The binder covers a largely hydrophobic surface of a CBS domain-containing protein from Bacillota, where helices and adjoining loops present aromatic and aliphatic side chains. It is a 71-residue minibinder that meets this surface with its first and third helices and its C-terminus.

Target sequence: MPPVRKVLDLTLPLEACPAVRAEDTLQEAVAVLRAGTGRGQTALLVVDEAGQPVGILTLELVLHAFEPDFVETSTWKLPVFWSTFFDDKCREQVRRKVRDVMQPLETVAALEARDPLPKALHAMASSGLPLLPVVRDGRVIGVLRINELIEAIGKAIG

Starting binder: SKSPTDEAIQAYIDYIEFLAEFFGLDFDEDEIKELMKENGLDPDEDLTEEELIEFAKKAFSAFIKMIKKLI

Co-folded model of the target and the binder:
Amino acid sequence: MPPVRKVLDLTLPLEACPAVRAEDTLQEAVAVLRAGTGRGQTALLVVDEAGQPVGILTLELVLHAFEPDFVETSTWKLPVFWSTFFDDKCREQVRRKVRDVMQPLETVAALEARDPLPKALHAMASSGLPLLPVVRDGRVIGVLRINELIEAIGKAIG
Amino acid sequence: SKSPTDEAIQAYIDYIEFLAEFFGLDFDEDEIKELMKENGLDPDEDLTEEELIEFAKKAFSAFIKMIKKLI
Repeated sequence: MPPVRKVLDLTLPLEACPAVRAEDTLQEAVAVLRAGTGRGQTALLVVDEAGQPVGILTLELVLHAFEPDFVETSTWKLPVFWSTFFDDKCREQVRRKVRDVMQPLETVAALEARDPLPKALHAMASSGLPLLPVVRDGRVIGVLRINELIEAIGKAIG
Repeated sequence: SKSPTDEAIQAYIDYIEFLAEFFGLDFDEDEIKELMKENGLDPDEDLTEEELIEFAKKAFSAFIKMIKKLI
């Protein structure tokens, strides 16, 4: 009797999603990511002042924000004050706004609530994102996370 | 005994150690050097400035991969 499960059946509703505001700093976003790290959370939903979803912030996006920009000539050729260079990079990045680092939601292929799970698996594999927004009637109602999808597929096979 | 590239590599290792702590990982300098070596990067090797740039890019990629595995 395993029913044919749909994306909606695994959707985490917006009020239950770990989220950050677009105007939060990266420092604040990392604190939220760290709180969920032991549970395999590698991405956050980004919301605006009205609480509406506007983006996705992944651990990988945050990590790449801290990657130094290795300009070939001018910065690397100056007197070697590397600790100051990296300290300045860090101070700059921790104060950046989430909106400036996030993947905007309009660039993300959303799932429909009625989509079958094989379609969702393909979409997540294609995007490389650990979560995707779920829409119903033109509105984002929640997210589907890769961990819940993999767990559900594992139970259906087993 | 310290060349300019040795100082840059050490400062970069210190930066990666800081980032690890910032993301909640207990990851010391020796572990960072071992991560580099596992990825074909010798932090004790004499490098030109051009080689240092490539070293740093590859080391950061290895660090990202390591963090993704720990989560």

Every structure and outcome here is computed, and none is measured. Each mutant is compared with the parent sequence, the best design so far.

## Mutant 1: Tyr15His

Binder Tyr15, in helix 1, hydrogen-bonds to the backbone of target Phe66 and rests against Pro68 and Phe86. With histidine, computed binding goes down. Those contacts survive, though binder Ile71 loses target Thr42. The smaller, more polar ring may cover this hydrophobic patch less well.

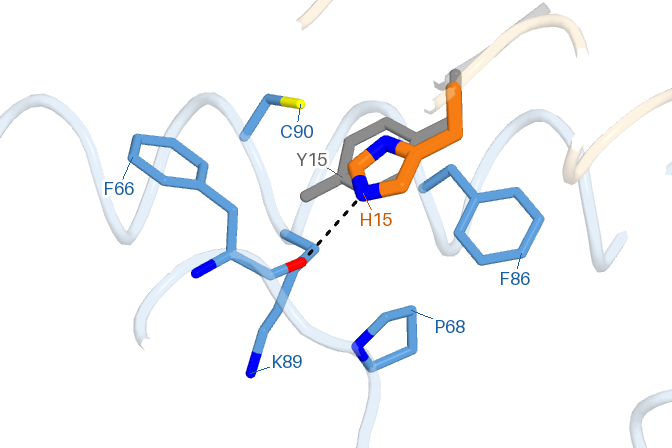
Tyr15His beside target Phe66, Pro68 and Phe86, with the old side chain gray, the new one orange and target residues blue. Dashes in these pictures mark polar contacts in a single prediction; a bond that most other predictions lack is treated as absent in the text.

## Mutant 2: Ala8Glu

Ala8, earlier in helix 1, touches target Trp82. The mutation is expected to hurt. Glutamate still reaches Trp82, but binder Ala11 loses target Phe86, and binder Tyr12 trades Phe70 for Trp82. A larger, charged side chain probably unsettles this aromatic corner.

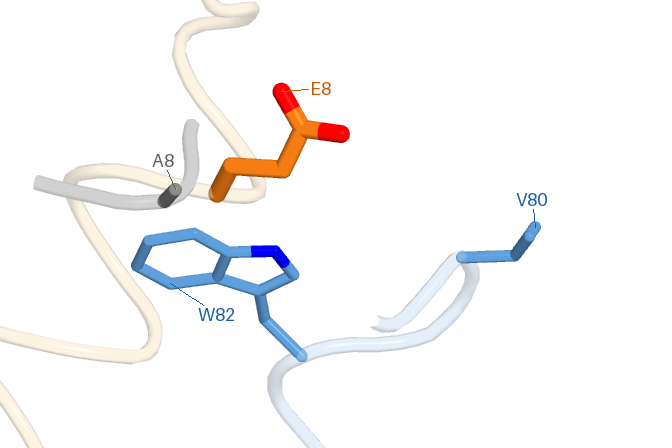
Ala8Glu with target Val80 and Trp82.

## Mutant 3: Phe18Thr

Phe18 in helix 1 lies against target Cys90. Threonine brings a predicted gain and enters the parent sequence. It makes no lasting target contact, and binder Lys57 also leaves target Phe70, so the contacts do not explain the improvement.

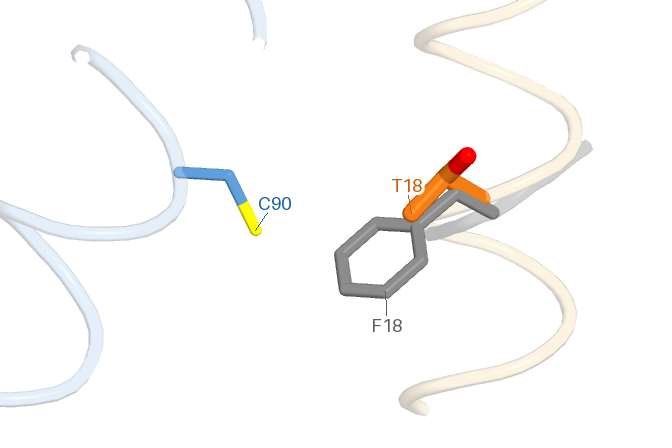
Phe18Thr with target Cys90.

## Mutant 4: Ala56Trp and Ile71Ser

Ala56 in helix 3 touches target Phe70, while the terminal Ile71 meets target Thr37 and Leu59. The pair is inferior by the score. Trp56 adds Trp82 and Phe86, Ser71 only grazes Thr42 and Leu59, and binder Tyr12 loses Phe70. Lost terminal packing or crowding by tryptophan could be responsible, but the two cannot be separated.

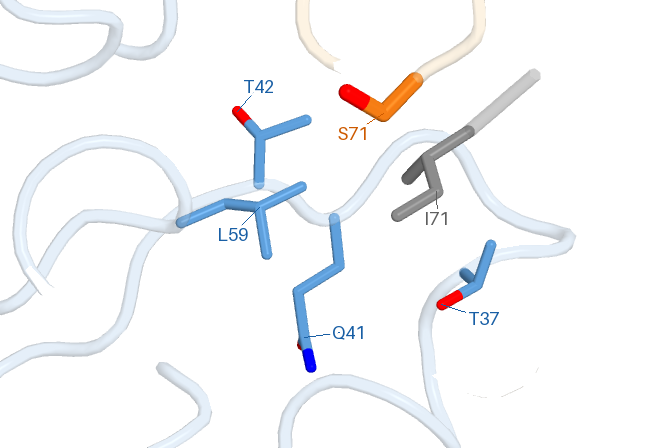
Ile71Ser with target Thr37, Gln41, Thr42 and Leu59.

## Mutant 5: Phe22Leu

Phe22 in helix 1 nestles among target Gln27, Val30, Phe66 and Val94, and its backbone hydrogen-bonds to Arg34. Leucine leaves computed binding about level, so phenylalanine stays. Leu22 keeps only Val30 and Phe66, suggesting that hydrophobic contact with these is enough.

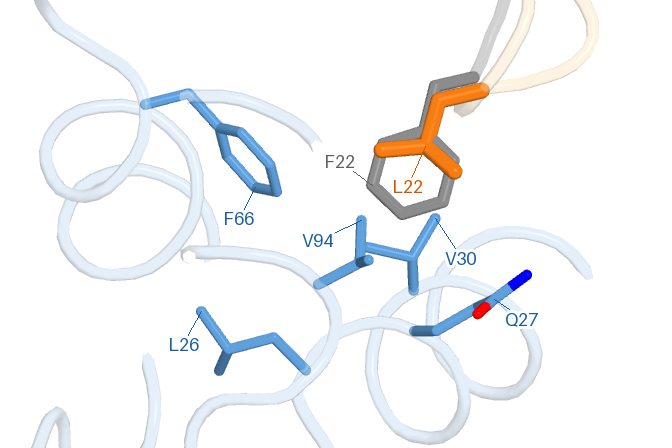
Phe22Leu with target Gln27, Val30, Phe66 and Val94.

## Mutant 6: Ile67His

Ile67 in helix 3 sits on target Leu59 and Leu63. The predicted effect is negligible, and the mutation is not kept. His67 has no stable target contact, and the binder shifts: its Ala8 and Ala11 leave target Trp82 as its Tyr12 and Tyr15 arrive. This rearrangement may offset the lost packing.

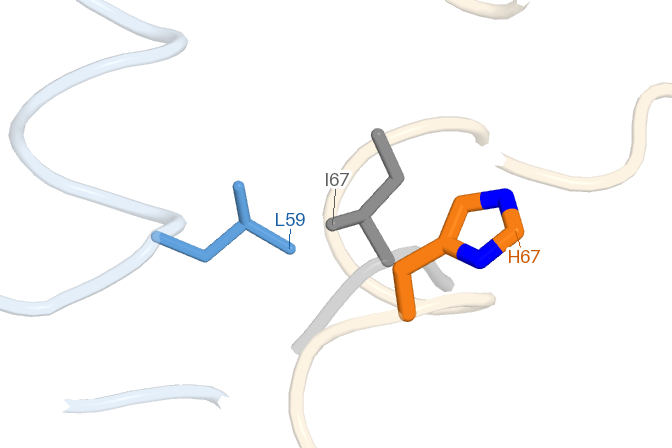
Ile67His near target Leu59, with the old binder overlaid on the new pose.

## Mutant 7: Phe22Arg

Arginine replaces the binder ring that lies among target Gln27, Val30, Phe66 and Val94. Computed binding goes down sharply. Arg22 gives up these contacts and touches Cys90 instead. Since leucine is tolerated, the likely problem is a charge in a hydrophobic pocket.

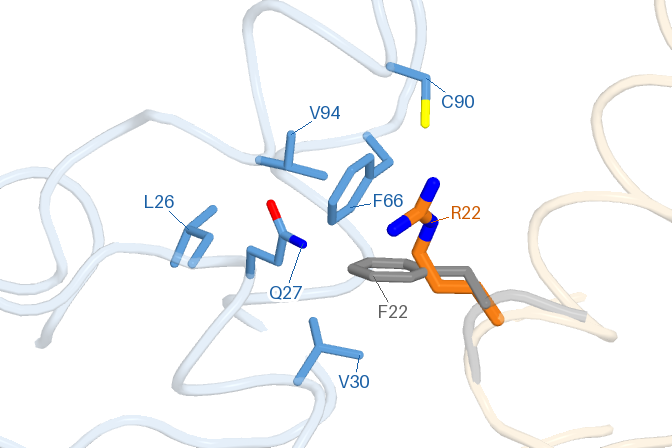
Phe22Arg with target Val30, Phe66, Cys90 and Val94.

## Mutant 8: Glu49Phe

Glu49 in helix 3 leans on target Trp76. By the score, the mutant is level with the parent sequence, which stands. Phe49 meets Ser74 and Trp82 instead, and binder Leu52 also reaches Trp82. The ring seems to exchange contacts without net benefit.

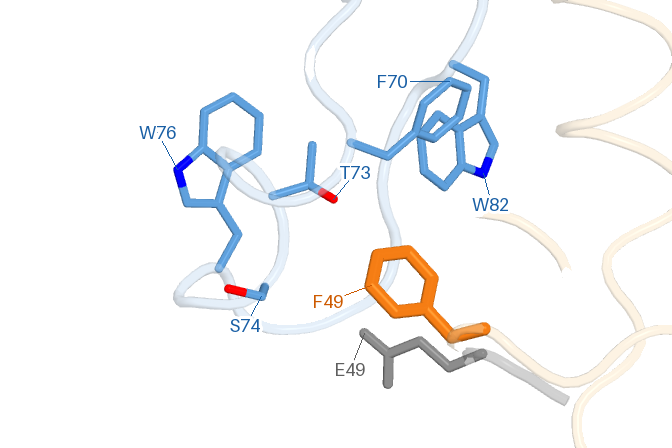
Glu49Phe with target Ser74, Trp76 and Trp82.

## Mutant 9: Ile71Phe

The binder's last residue, Ile71, contacts target Thr37 and Leu59. Phenylalanine is expected to help and is carried forward. It keeps both partners and adds Leu33, while its backbone hydrogen-bonds to the target backbone at Gly38, Arg39 and Gly40. The larger ring plausibly fills this recess and holds the chain end against the loop.

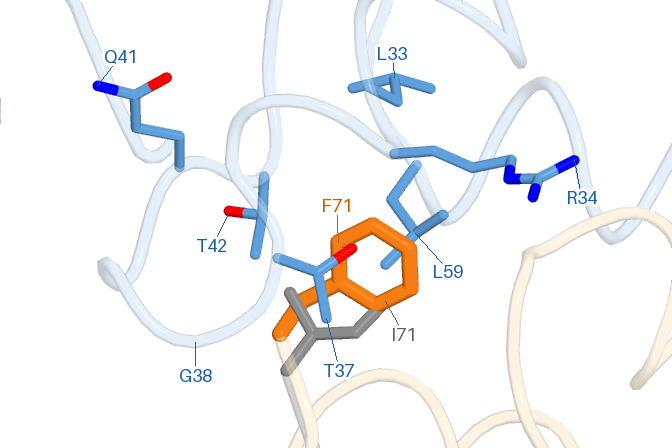
Ile71Phe with target Leu33, Thr37, Gly38 and Leu59.

## Mutant 10: Lys57Ala

Lys57 in helix 3 just brushes target Glu67. Computed binding hardly moves, and lysine remains. Alanine is equally marginal in its contact, so the opposite charges apparently contribute little.

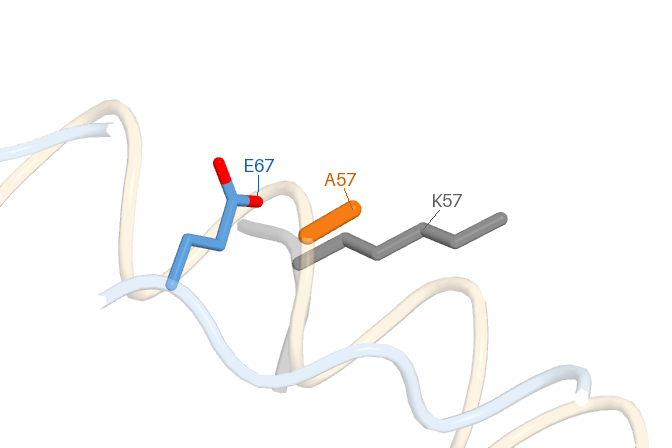
Lys57Ala with target Glu67.

## Mutant 11: Glu21Asn

Glu21 in helix 1 has only a glancing contact with target Arg34. Neither gain nor loss is predicted, and the parent sequence is unchanged. Asparagine also skims Arg34, suggesting that this position needs no negative charge.

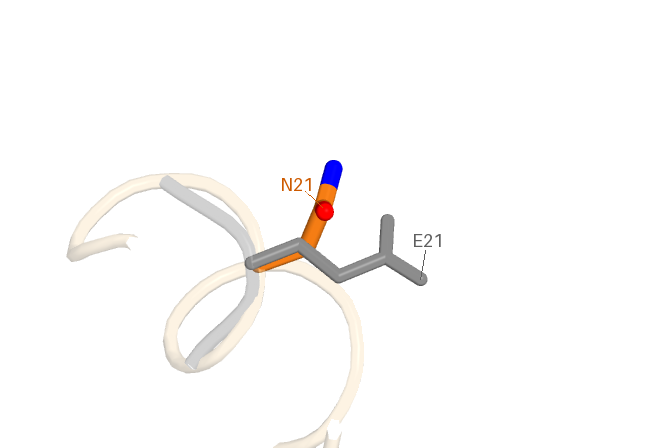
Glu21Asn, with no target residue near enough to draw.

## Mutant 12: Tyr12Val

Tyr12 in helix 1 packs against target Pro68, Phe70 and Phe86. Valine gives a large predicted loss. It keeps Phe86 but exchanges Pro68 and Phe70 for Trp82. Farther off, binder Phe22 and Phe71 lose their hydrogen bonds to target Arg34 and Gly38, respectively. A short, branched side chain probably cannot span this site, disturbing the wider fit.

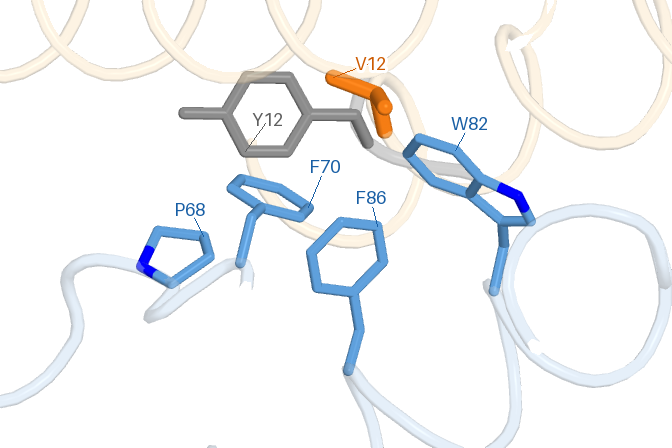
Tyr12Val with target Pro68, Phe70, Trp82 and Phe86.

## Mutant 13: Ile67Glu

Glutamate takes the place of Ile67, which covers target Leu59 and Leu63. The mutant is inferior by the score. Glu67 finds no steady partner and the binder moves, its Phe22 losing target Gln27 and Phe66. Histidine loses the same leucine contacts without penalty, so negative charge, perhaps near target Glu60, is the likelier cause.

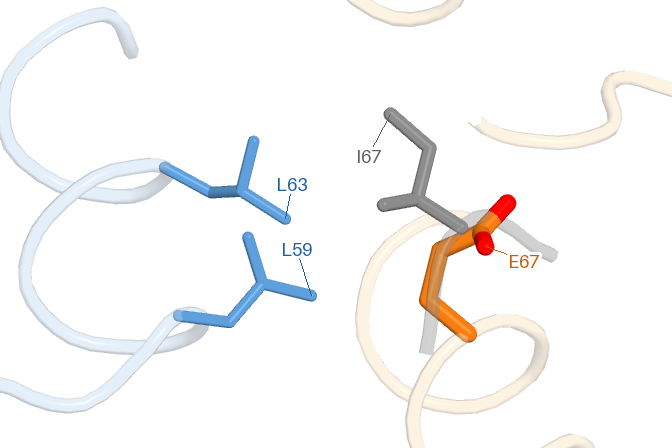
Ile67Glu with target Leu59 and Leu63.

## Mutant 14: Tyr12Phe

This mutation removes the hydroxyl from Tyr12, whose partners are target Pro68, Phe70 and Phe86. Computed binding goes down, though less than with valine. Phe12 likewise ends up on Trp82 and Phe86. The ring seems to supply part of what is needed, and the hydroxyl may help position it, although no hydrogen bond from it to the target is seen.

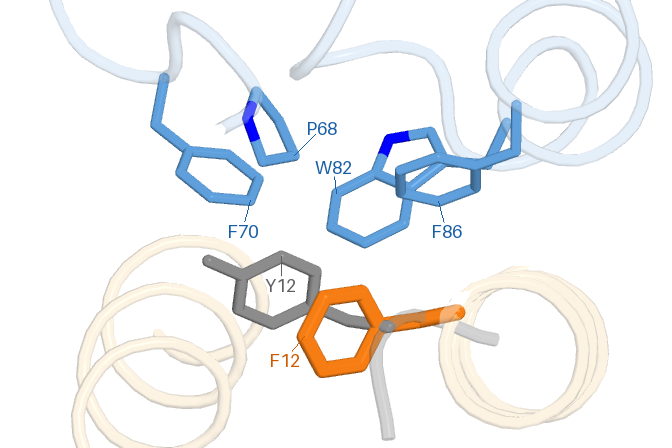
Tyr12Phe with target Pro68, Phe70, Trp82 and Phe86.

## Mutant 15: Ala56Met and Lys68Leu

In helix 3, Ala56 touches target Phe70 and Lys68 forms a salt bridge with target Glu60. The double mutant is superior by the score and becomes the parent sequence. Met56 spans Phe70, Trp82 and Phe86, while Leu68 lies against Leu59 and Glu60. Binder Phe23 gains Phe66, and Tyr12 loses Phe70. Added hydrophobic packing may outweigh the salt bridge, but neither mutation can be credited alone.

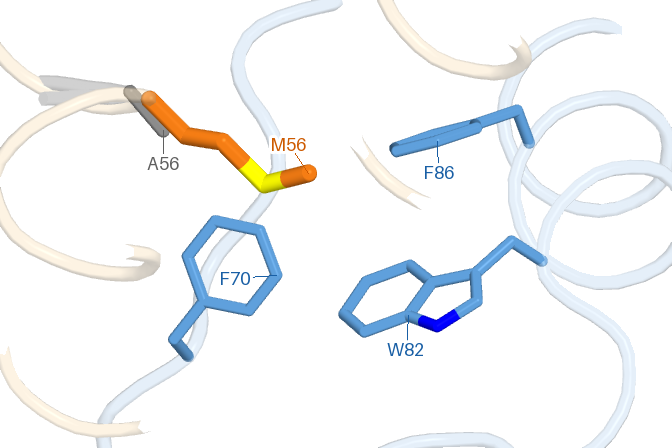
Ala56Met with target Phe70, Trp82 and Phe86.

## Mutant 16: Leu25Ala and Ile67Met

Leu25, in a binder loop, has no persistent target contact, while Ile67 rests on target Leu59 and Leu63. Together the mutations leave computed binding essentially unchanged, and neither is adopted. Ala25 stays clear of the target and Met67 retains only Leu63, consistent with some tolerance for uncharged residues at 67.

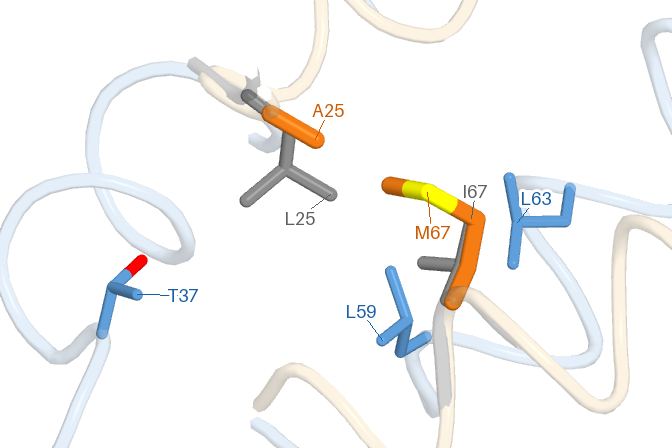
Ile67Met and Leu25Ala with target Thr37, Leu59 and Leu63.

## The resulting design

The best design is mutant 15, which carries Phe18Thr, Ala56Met, Lys68Leu and Ile71Phe. Its predicted binding is far above that of the starting binder, and its interface is modelled with confidence.

Final binder: SKSPTDEAIQAYIDYIETLAEFFGLDFDEDEIKELMKENGLDPDEDLTEEELIEFMKKAFSAFIKMILKLF

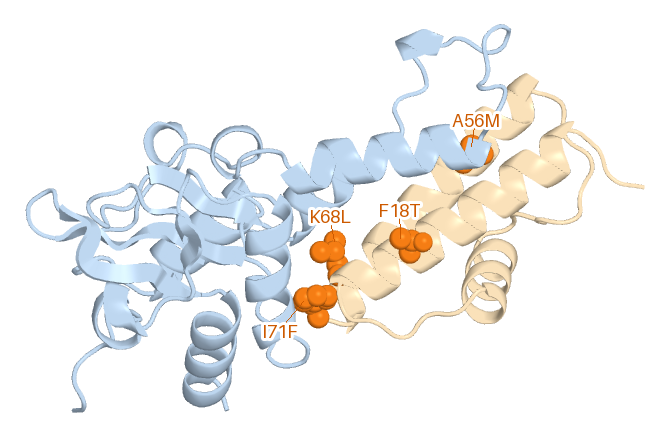
The final complex, with the target pale blue, the binder pale orange and side chains that differ from the start as orange spheres.

## What this target wants

The predictions favor broad hydrophobic coverage. On helix 1, they prefer tyrosine at binder positions 12 and 15, against target Pro68 and Phe86, and small alanine at 8 beside Trp82. Position 22 takes phenylalanine or leucine against Val30 and Phe66. Binder Phe23, Phe60 and Ile64 extend the interface across target Leu59 to Pro68, though they are not varied here.

At the C-terminus, phenylalanine at 71 is favored beside target Leu33, Thr37 and Leu59. Methionine at 56, against the target's aromatic cluster, and leucine at 68 are supported only as a pair. Position 18 does better with threonine than phenylalanine, while the substitutions at 21, 49 and 57 make little difference.

The predictions argue against arginine at 22, glutamate at 8 or 67, histidine at 15, valine or phenylalanine at 12, and Trp56 combined with Ser71.